Designing a minibinder against the flagellar export chaperone FliS

The target is FliS from Actinomycetes: MPADTARARYLADAVATATPARRIVLLYDRLWLDIQRAQVAQDSGDGTARDHLQHAQQIVAELLGSLDVSAWSGAADLASLYSYLLRELIGEVLEPRPGRLAAATKIVSDLRSSWQQAEAQLQGGTPPSGAAVAEGREAVRVG

The starting binder is: MTREEKLVIISEAFLEAVDLYRGLRIVYNKNNGSKETAEEIMYLIRRALKAFIKALNTPLTDEEFEEIMKELESVIKEAKELLKRIQ

Co-folded model of the target and the binder:
């Protein structure tokens, strides 16, 4: 309702004005929220899950588009993870499957935690290695 | 077609482009590809991503749908050609 709309607008404004590392953490926050809202919508049958999942798809697409796979060794692993998430979020709209969104939630939560720790340690933070993040999530990444 | 029906078709084309991107990255890394090839791969996926993001954010008139599909089909064709060249 209005509180959800105000939160969404607040997060969008914060992302637009944030440092690069802070922007990524805020994007993961919004992505996580979209997936949670989609799960709630599916459980309640209120018909809004598709809208939440499509917004989540846009966030992952933007994250994937911002990577330079040639610039650093971890970018390829992170690109693989974003590609996987994008496939799962699109697939869930097309054909919902049990457990898919829970797995996506875990991946996003772990990514957020890694970036949040990096941000707290460094002003302006450096993106965590996709390899380091993917290491702990190997079973989820393979799907 | 409704907007929803158009978006399903676009999403399926986009996922094909994402699959080709993943294949291109695998071959690129395996063969220690050139900087030029990396730029081509990034250009292709960014075109597909831009088209998909546009689809998520527009009413998808018949003209917009046709334009987006033409772009995605072009990216898919170019990605397949690039994959053959670098294998």

Every structure and outcome here is a computed prediction, and none has been tested by experiment.

1. Assume Met42Gly is introduced into the binder's second helix. Is binding predicted to drop? Result: Yes, it is predicted to drop, and the starting design remains the current lead. Met42 only grazes target Leu67 and Val69, but with glycine even that contact fades, and binder Arg46 loses its hydrogen bonds to the target backbone at Gly65 and Leu67. Flexible glycine may loosen this stretch of helix.

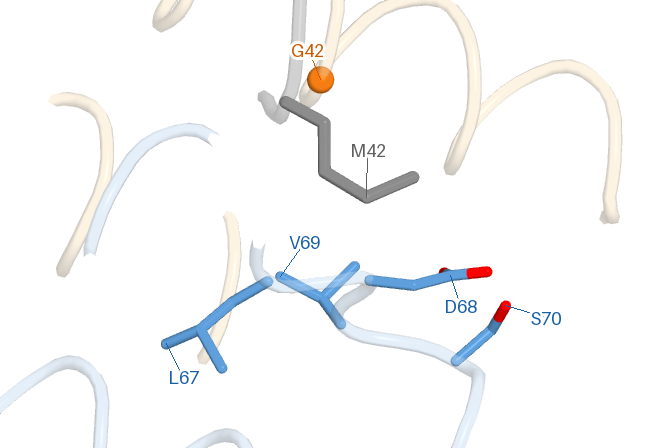
Met42Gly beside target Leu67, Asp68, Val69 and Ser70, with the old side chain gray, the new one orange and target residues blue. In every panel, a dashed line is a polar contact in that particular model; a bond that most other predictions lack is treated as absent in the text.

2. What is the predicted binding consequence of Phe52Gln with Leu56Lys, both in the second helix? Result: Greatly reduced predicted binding. In the current lead, Phe52 rests against target Gln57 and Ile90, and Leu56 against target Gln54 and Gln58. The variant cannot be placed reliably on the target. Losing hydrophobic surface is a plausible cause, though neither substitution is tested alone.

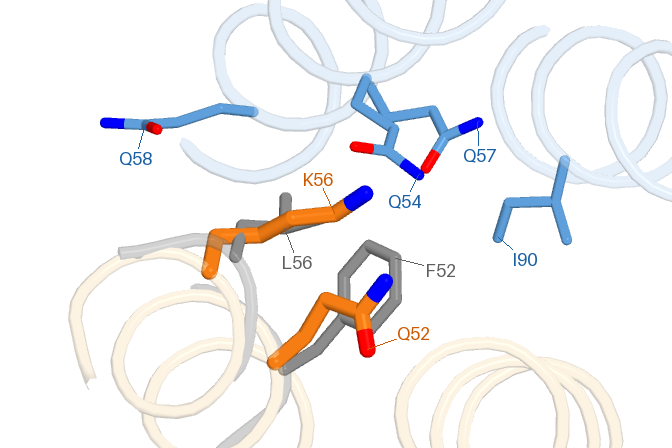
Phe52Gln and Leu56Lys, laid onto the earlier pose, with target Gln54, Gln57, Gln58 and Ile90.

3. Is Arg25Ile with Asn29Glu, in the first helix, predicted to bind better, worse or the same as the current lead? Result: Far better in the prediction, and both substitutions are carried forward. Arg25 meets only target Val69, whereas Ile25 also reaches target Ala75 and Ala76, a nonpolar patch suited to a compact hydrophobic side chain. Asn29 merely brushes target Ala76, while Glu29 hydrogen-bonds to the target backbone at Gly74 and Ala75. Either change, or both, could supply the gain.

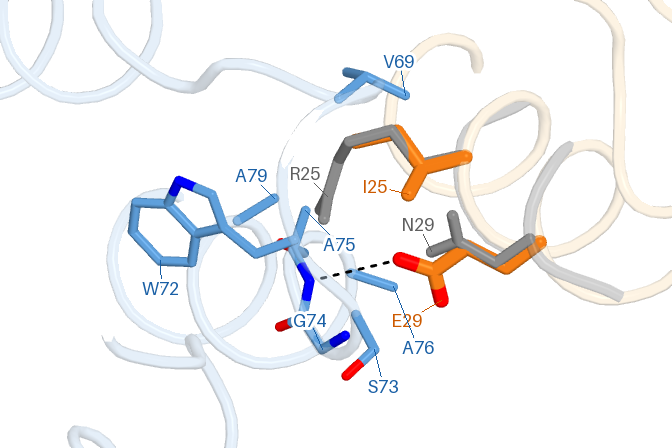
Arg25Ile and Asn29Glu near target Val69, Gly74, Ala75 and Ala76.

4. Suppose the new lead receives Tyr28His and Glu29Ile in its first helix. Is binding expected to drop? Result: Yes, it is expected to drop. Tyr28 leans on target Val69, which the smaller, more polar histidine fails to hold. Ile29 cannot make glutamate's hydrogen bonds and only skims target Ala76. The two losses cannot be weighed separately here.

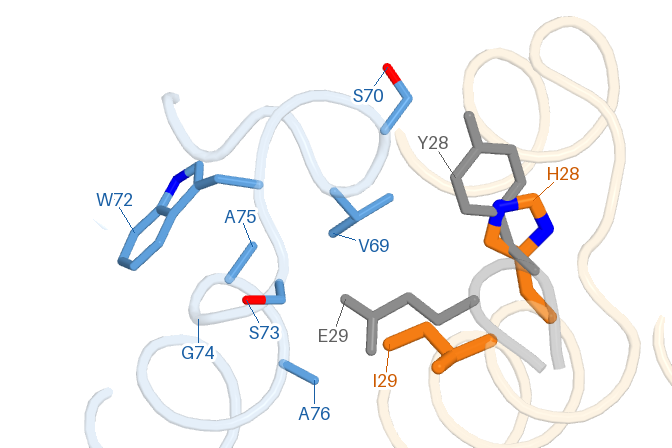
Tyr28His and Glu29Ile near target Val69, Ser70, Gly74, Ala75 and Ala76.

5. How would you summarise the modelled effect of Tyr28Phe with Ala38Ile? Result: Much weaker modelled binding. Without the hydroxyl, binder residue 28 no longer holds target Val69. On the second helix, Ala38 fits against target Val69 and Ser70, but Ile38 keeps only Val69, and binder Ile25 and Met42 lose contacts too. Crowding by isoleucine may contribute, as may the missing hydroxyl.

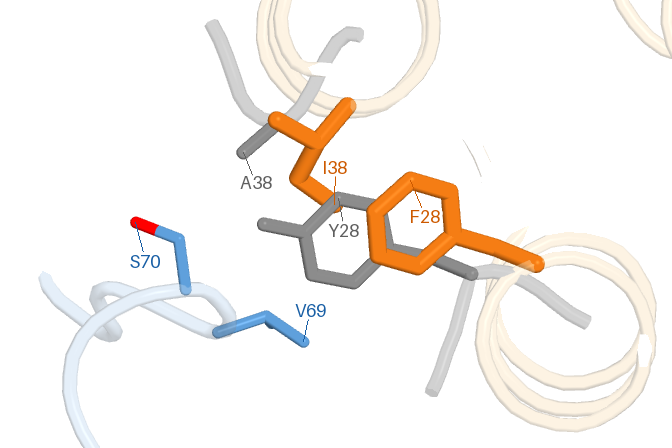
Tyr28Phe and Ala38Ile with target Val69 and Ser70.

6. Does Ile26Tyr with Glu29Leu make predicted binding better, worse or the same? Result: About the same, so the current lead stays. Ile26, on the first helix, scarcely reaches target Ala76, and tyrosine finds no lasting partner. Leu29 trades glutamate's hydrogen bonds for nonpolar contact with that alanine, which suggests the bonds are replaceable.

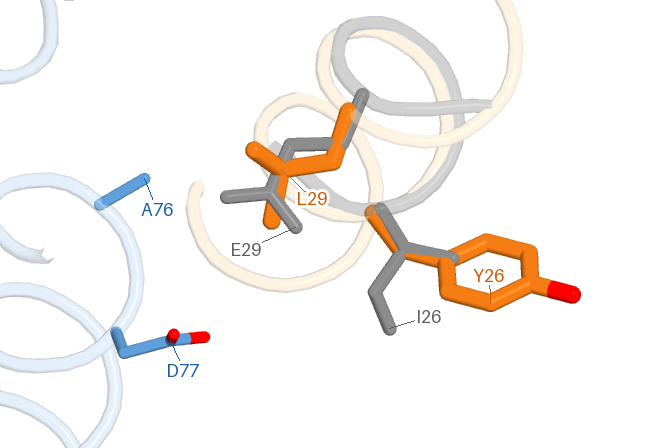
Ile26Tyr and Glu29Leu with target Ala76 and Asp77.

7. Assume Glu29Asp and Ile41Asn are introduced. Is binding predicted to fall? Result: Yes, it is predicted to fall. Aspartate keeps the charge but is a carbon shorter, and the bonds to target Gly74 and Ala75 disappear. On the second helix, Ile41 lightly touches target Val69, while Asn41 makes no stable contact. Asparagine's poorer fit to a helix could also matter.

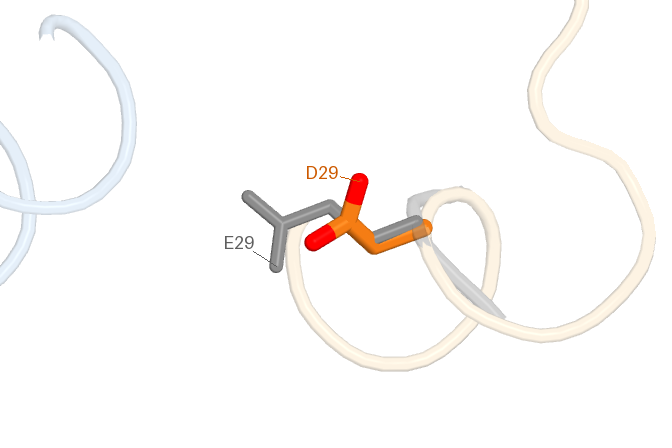
Glu29Asp, with no target residue close enough to be drawn.

8. What do Ile25Phe and Met42Tyr together do to computed binding? Result: They reduce it sharply. Phe25 gives up isoleucine's hold on target Val69, Ala75 and Ala76, and Tyr42 loses the contacts that methionine has in the current lead with target Asp68 and Val69. The binder shifts on the target, suggesting that one or both rings are too bulky for the original fit.

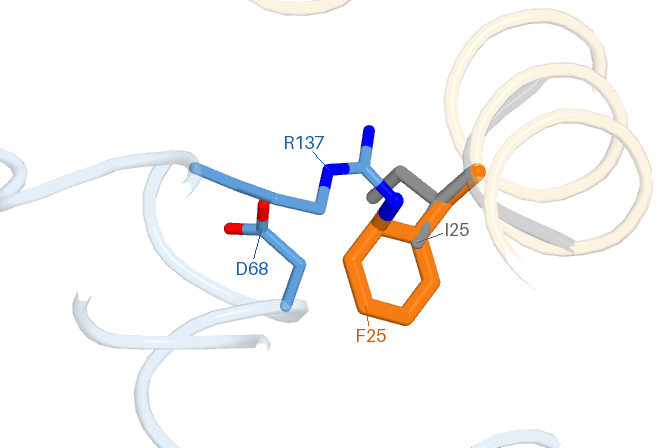
Ile25Phe, with the old binder laid onto the new pose, and target Asp68 and Arg137.

9. Is Tyr21Val, in the first helix, expected to bind better, worse or the same? Result: About the same in the prediction, and it is not kept. Tyr21 lies against target Leu64 and Val69, which the shorter valine does not hold. New contacts elsewhere, including binder Ile45 with target Leu64 and binder Met42 with target Leu67, may compensate.

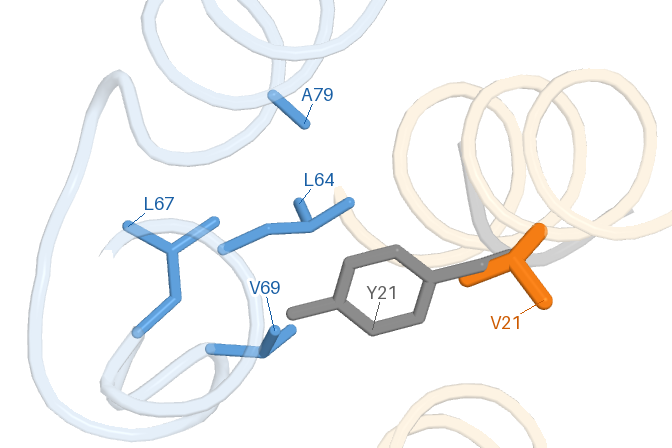
Tyr21Val with target Leu64, Leu67, Val69 and Ala79.

10. Suppose Ile25Ala and Ala38Phe are made together. Is binding predicted to drop? Result: Yes, a large drop is predicted. Ala25 retains target Val69 but falls short of Ala75 and Ala76. Phe38 keeps target Ser70 and exchanges Val69 for Asp68, while binder Arg46 loses its bond to target Gly65. One site may be underfilled and the other overfilled.

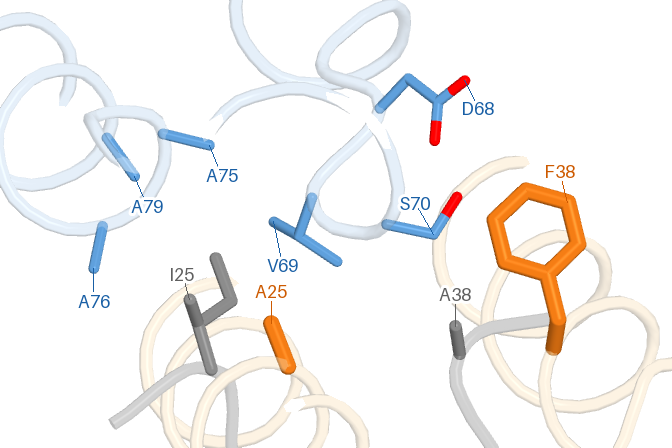
Ile25Ala and Ala38Phe near target Asp68, Val69, Ser70, Ala75 and Ala76.

11. What is the predicted consequence of Arg22Phe with Ile26Trp, both in the first helix? Result: Reduced predicted binding. Arg22 contacts target Ala79 and Ser80 and hydrogen-bonds to the serine, but lies near the like charge of target Arg87. Phe22 removes that charge yet keeps only the packing against Ser80, and Trp26 gains no firm contact. Binder Ile25 also loses target Ala75, so the large rings may disturb their neighbours.

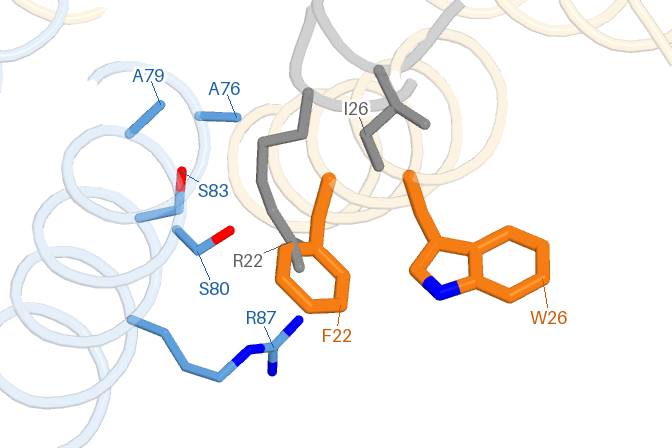
Arg22Phe and Ile26Trp with target Ala76, Ala79, Ser80, Ser83 and Arg87.

12. Is modelled binding better, worse or the same with Glu29Val and Leu56Ala? Result: About the same, leaving the current lead in place. Val29 forfeits the backbone hydrogen bonds and just brushes target Ala76. Ala56 loses target Gln54 and hardly reaches Gln58. Neither original side chain appears essential, although rearranged contacts along the first helix may offset the losses.

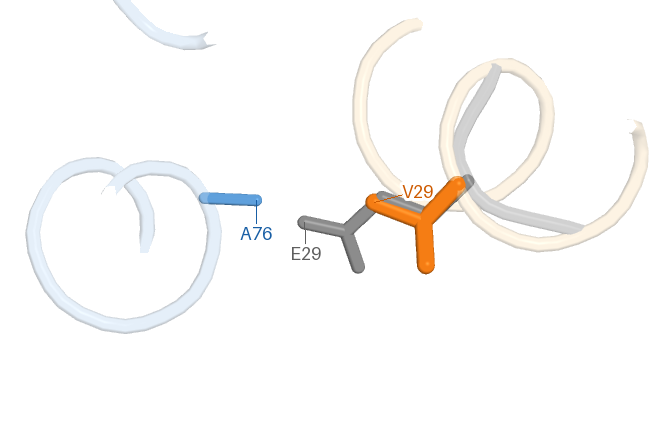
Glu29Val with target Ala76.

13. Assume Met42Trp is introduced alone. Is binding expected to weaken? Result: Yes, it is expected to weaken greatly. Tryptophan meets target Leu67 instead of Asp68 and Val69, and binder Ala38 also parts from Val69. Since glycine fares poorly too, this site seems to favor a slender, flexible side chain that fills the space without crowding it.

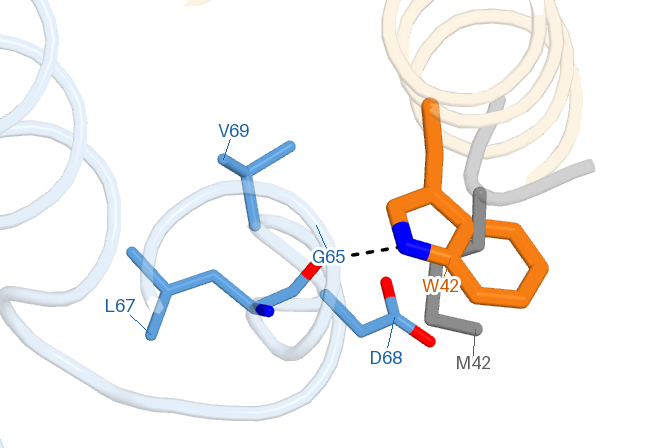
Met42Trp with target Gly65, Leu67, Asp68 and Val69.

14. How would you summarise the computed effect of Ile25Phe with Leu56Gln? Result: Greatly reduced computed binding. Gln56 stays against target Gln54 and adds hydrogen bonds to Gln57 and Gln58, but Phe25 holds only target Val69, losing Ala75 and Ala76. Both variants carrying Phe25 fare badly, which casts suspicion on the ring without isolating it.

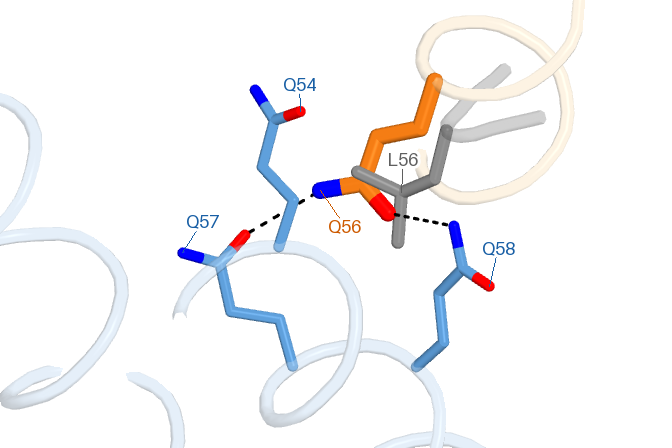
Leu56Gln with target Gln54, Gln57 and Gln58.

15. Is Tyr28Trp with Leu56Asn predicted to bind better, worse or the same? Result: Predicted binding is about the same, and neither is carried forward. Trp28 preserves tyrosine's contact with target Val69 and extends to Ser70. Asn56 replaces leucine's packing with glancing contact at target Gln54 and Gln57. Both changes may be tolerated, or a gain may cancel a loss.

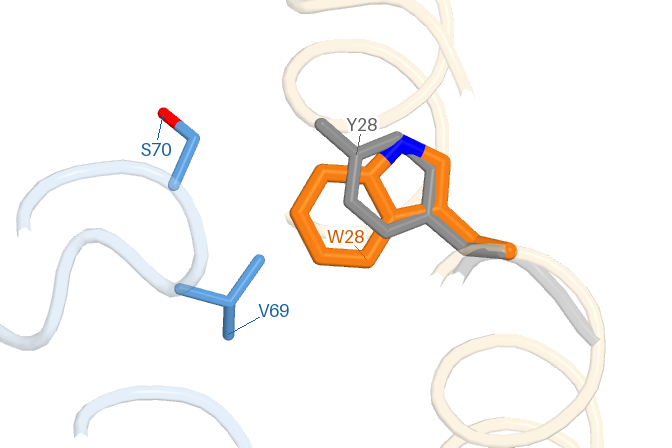
Tyr28Trp with target Val69 and Ser70.

16. Suppose Asp19Gly is made in the first helix. Is binding predicted to drop? Result: Yes, it is predicted to drop. Asp19 forms a salt bridge with target Arg87, and glycine offers nothing in its place. The lost charge pair is the likely cause, perhaps compounded by a more flexible helix.

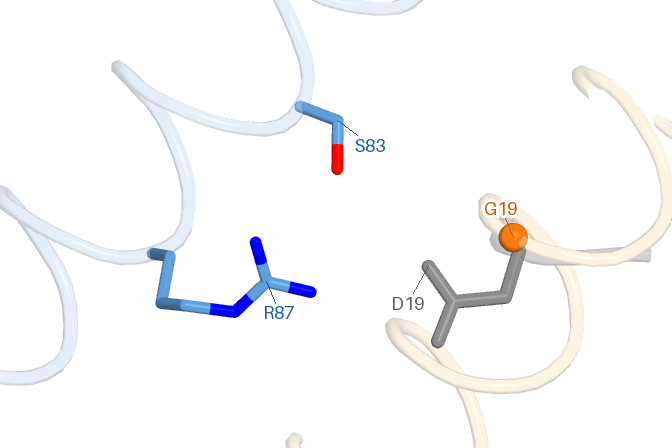
Asp19Gly with target Ser83 and Arg87.

17. What happens to predicted binding with Tyr21Phe and Glu29Tyr? Result: It falls steeply. Phe21 loses tyrosine's contacts with target Leu64 and Val69. Tyr29 exchanges glutamate's bonds for others to the target backbone at Val69, Ser70 and Trp72, and lies against target Val69, Trp72 and Ser73. With valine tolerated at binder position 21, these contacts do not readily explain so large a fall.

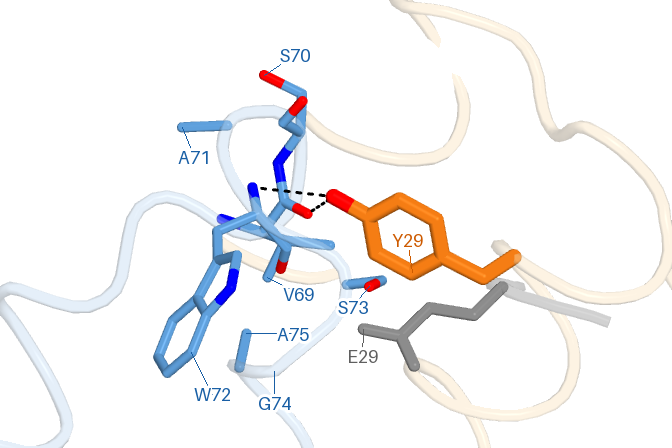
Glu29Tyr beside the target stretch from Val69 to Ala75.

18. Does Ala38Phe with Met42Gln leave modelled binding better, worse or the same? Result: Far worse. Phe38 touches target Val69 but loses Ser70. Gln42 hydrogen-bonds to the backbone of target Leu67, giving up methionine's fit against Asp68 and Val69. The new bond apparently cannot make up for the altered packing along this target segment.

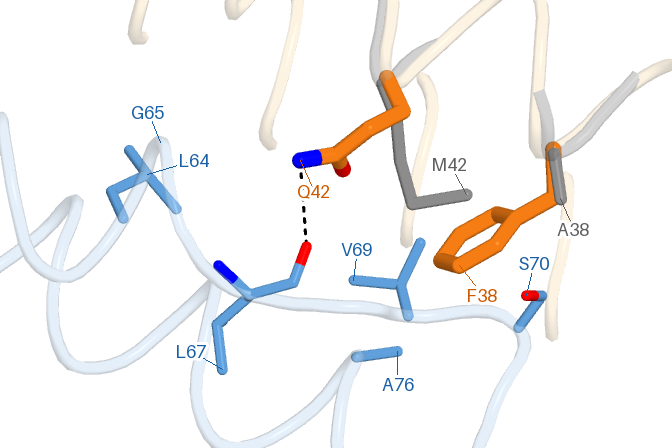
Ala38Phe and Met42Gln near target Leu64, Gly65, Leu67, Val69 and Ser70.

19. Assume Arg22Ile is introduced alone. Is binding predicted to drop? Result: No, it is predicted to rise, and this variant becomes the current lead. Ile22 still sits against target Ala79 and Ser80, losing the hydrogen bond to the serine but removing a positive charge near target Arg87. Binder Phe52 also gains contact with target Leu86. Relief of repulsion with packing preserved is a plausible reason, since Phe22 in trial 11 also removes the charge but loses target Ala79.

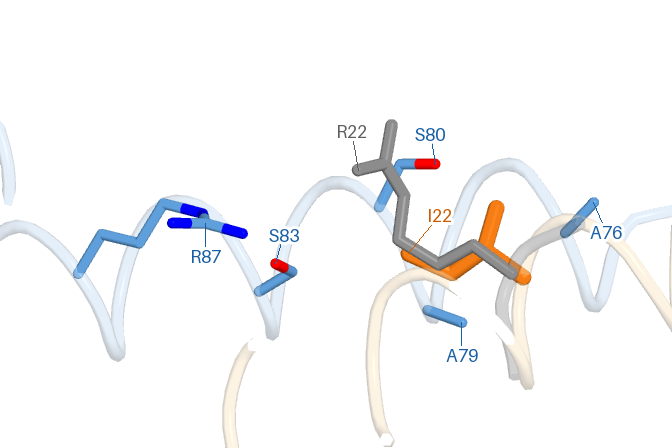
Arg22Ile with target Ala76, Ala79, Ser80, Ser83 and Arg87.

The best design overall carries Arg22Ile, Arg25Ile and Asn29Glu, and is predicted to bind far better than the start, with a confidently modelled interface. Its sequence is: MTREEKLVIISEAFLEAVDLYIGLIIVYEKNNGSKETAEEIMYLIRRALKAFIKALNTPLTDEEFEEIMKELESVIKEAKELLKRIQ

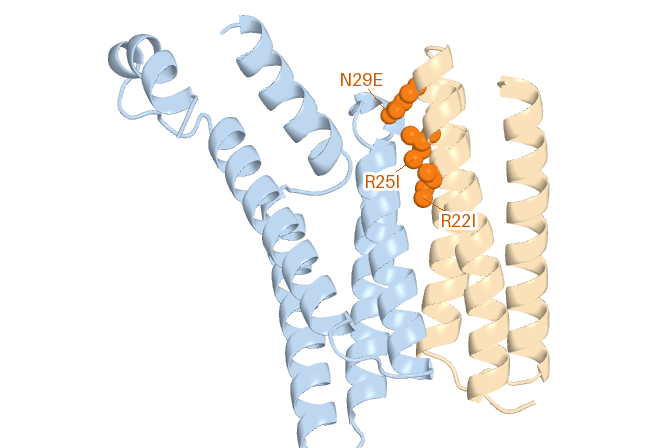
The whole final complex, with the target pale blue, the binder pale orange and the side chains from Arg22Ile, Arg25Ile and Asn29Glu as orange spheres.

The predictions favor a largely hydrophobic face built from two binder helices. On the first, isoleucine suits position 22, against target Ala79 and Ser80, and position 25, against target Val69, Ala75 and Ala76. Binder Phe14 and Leu15 cover the area around target Leu86, while target Arg87 favors an acidic partner at binder position 19. Tyrosine or tryptophan at binder position 28 maintains contact with target Val69.

On the second helix, the predictions favor small Ala38 and flexible Met42 against the target stretch from Asp68 to Ser70. Binder Leu49, Phe52 and Ile53 extend the hydrophobic face, and binder Arg46 and Asn57 hydrogen-bond to target Gly65 and Gln58 respectively, though none of these is varied alone. Binder positions 21, 29 and 56 accept some replacements, and in the final model Glu29 simply rests against target Ser73.

The predictions argue against glycine at binder positions 19 and 42, a large ring at 42, and arginine at 22. On the less certain evidence of paired substitutions, they also argue against bulk at 38, phenylalanine or alanine at 25, and making 52 and 56 polar together. Around target Val69, they favor side chains of well-matched size over extra bulk or extra hydrogen bonds.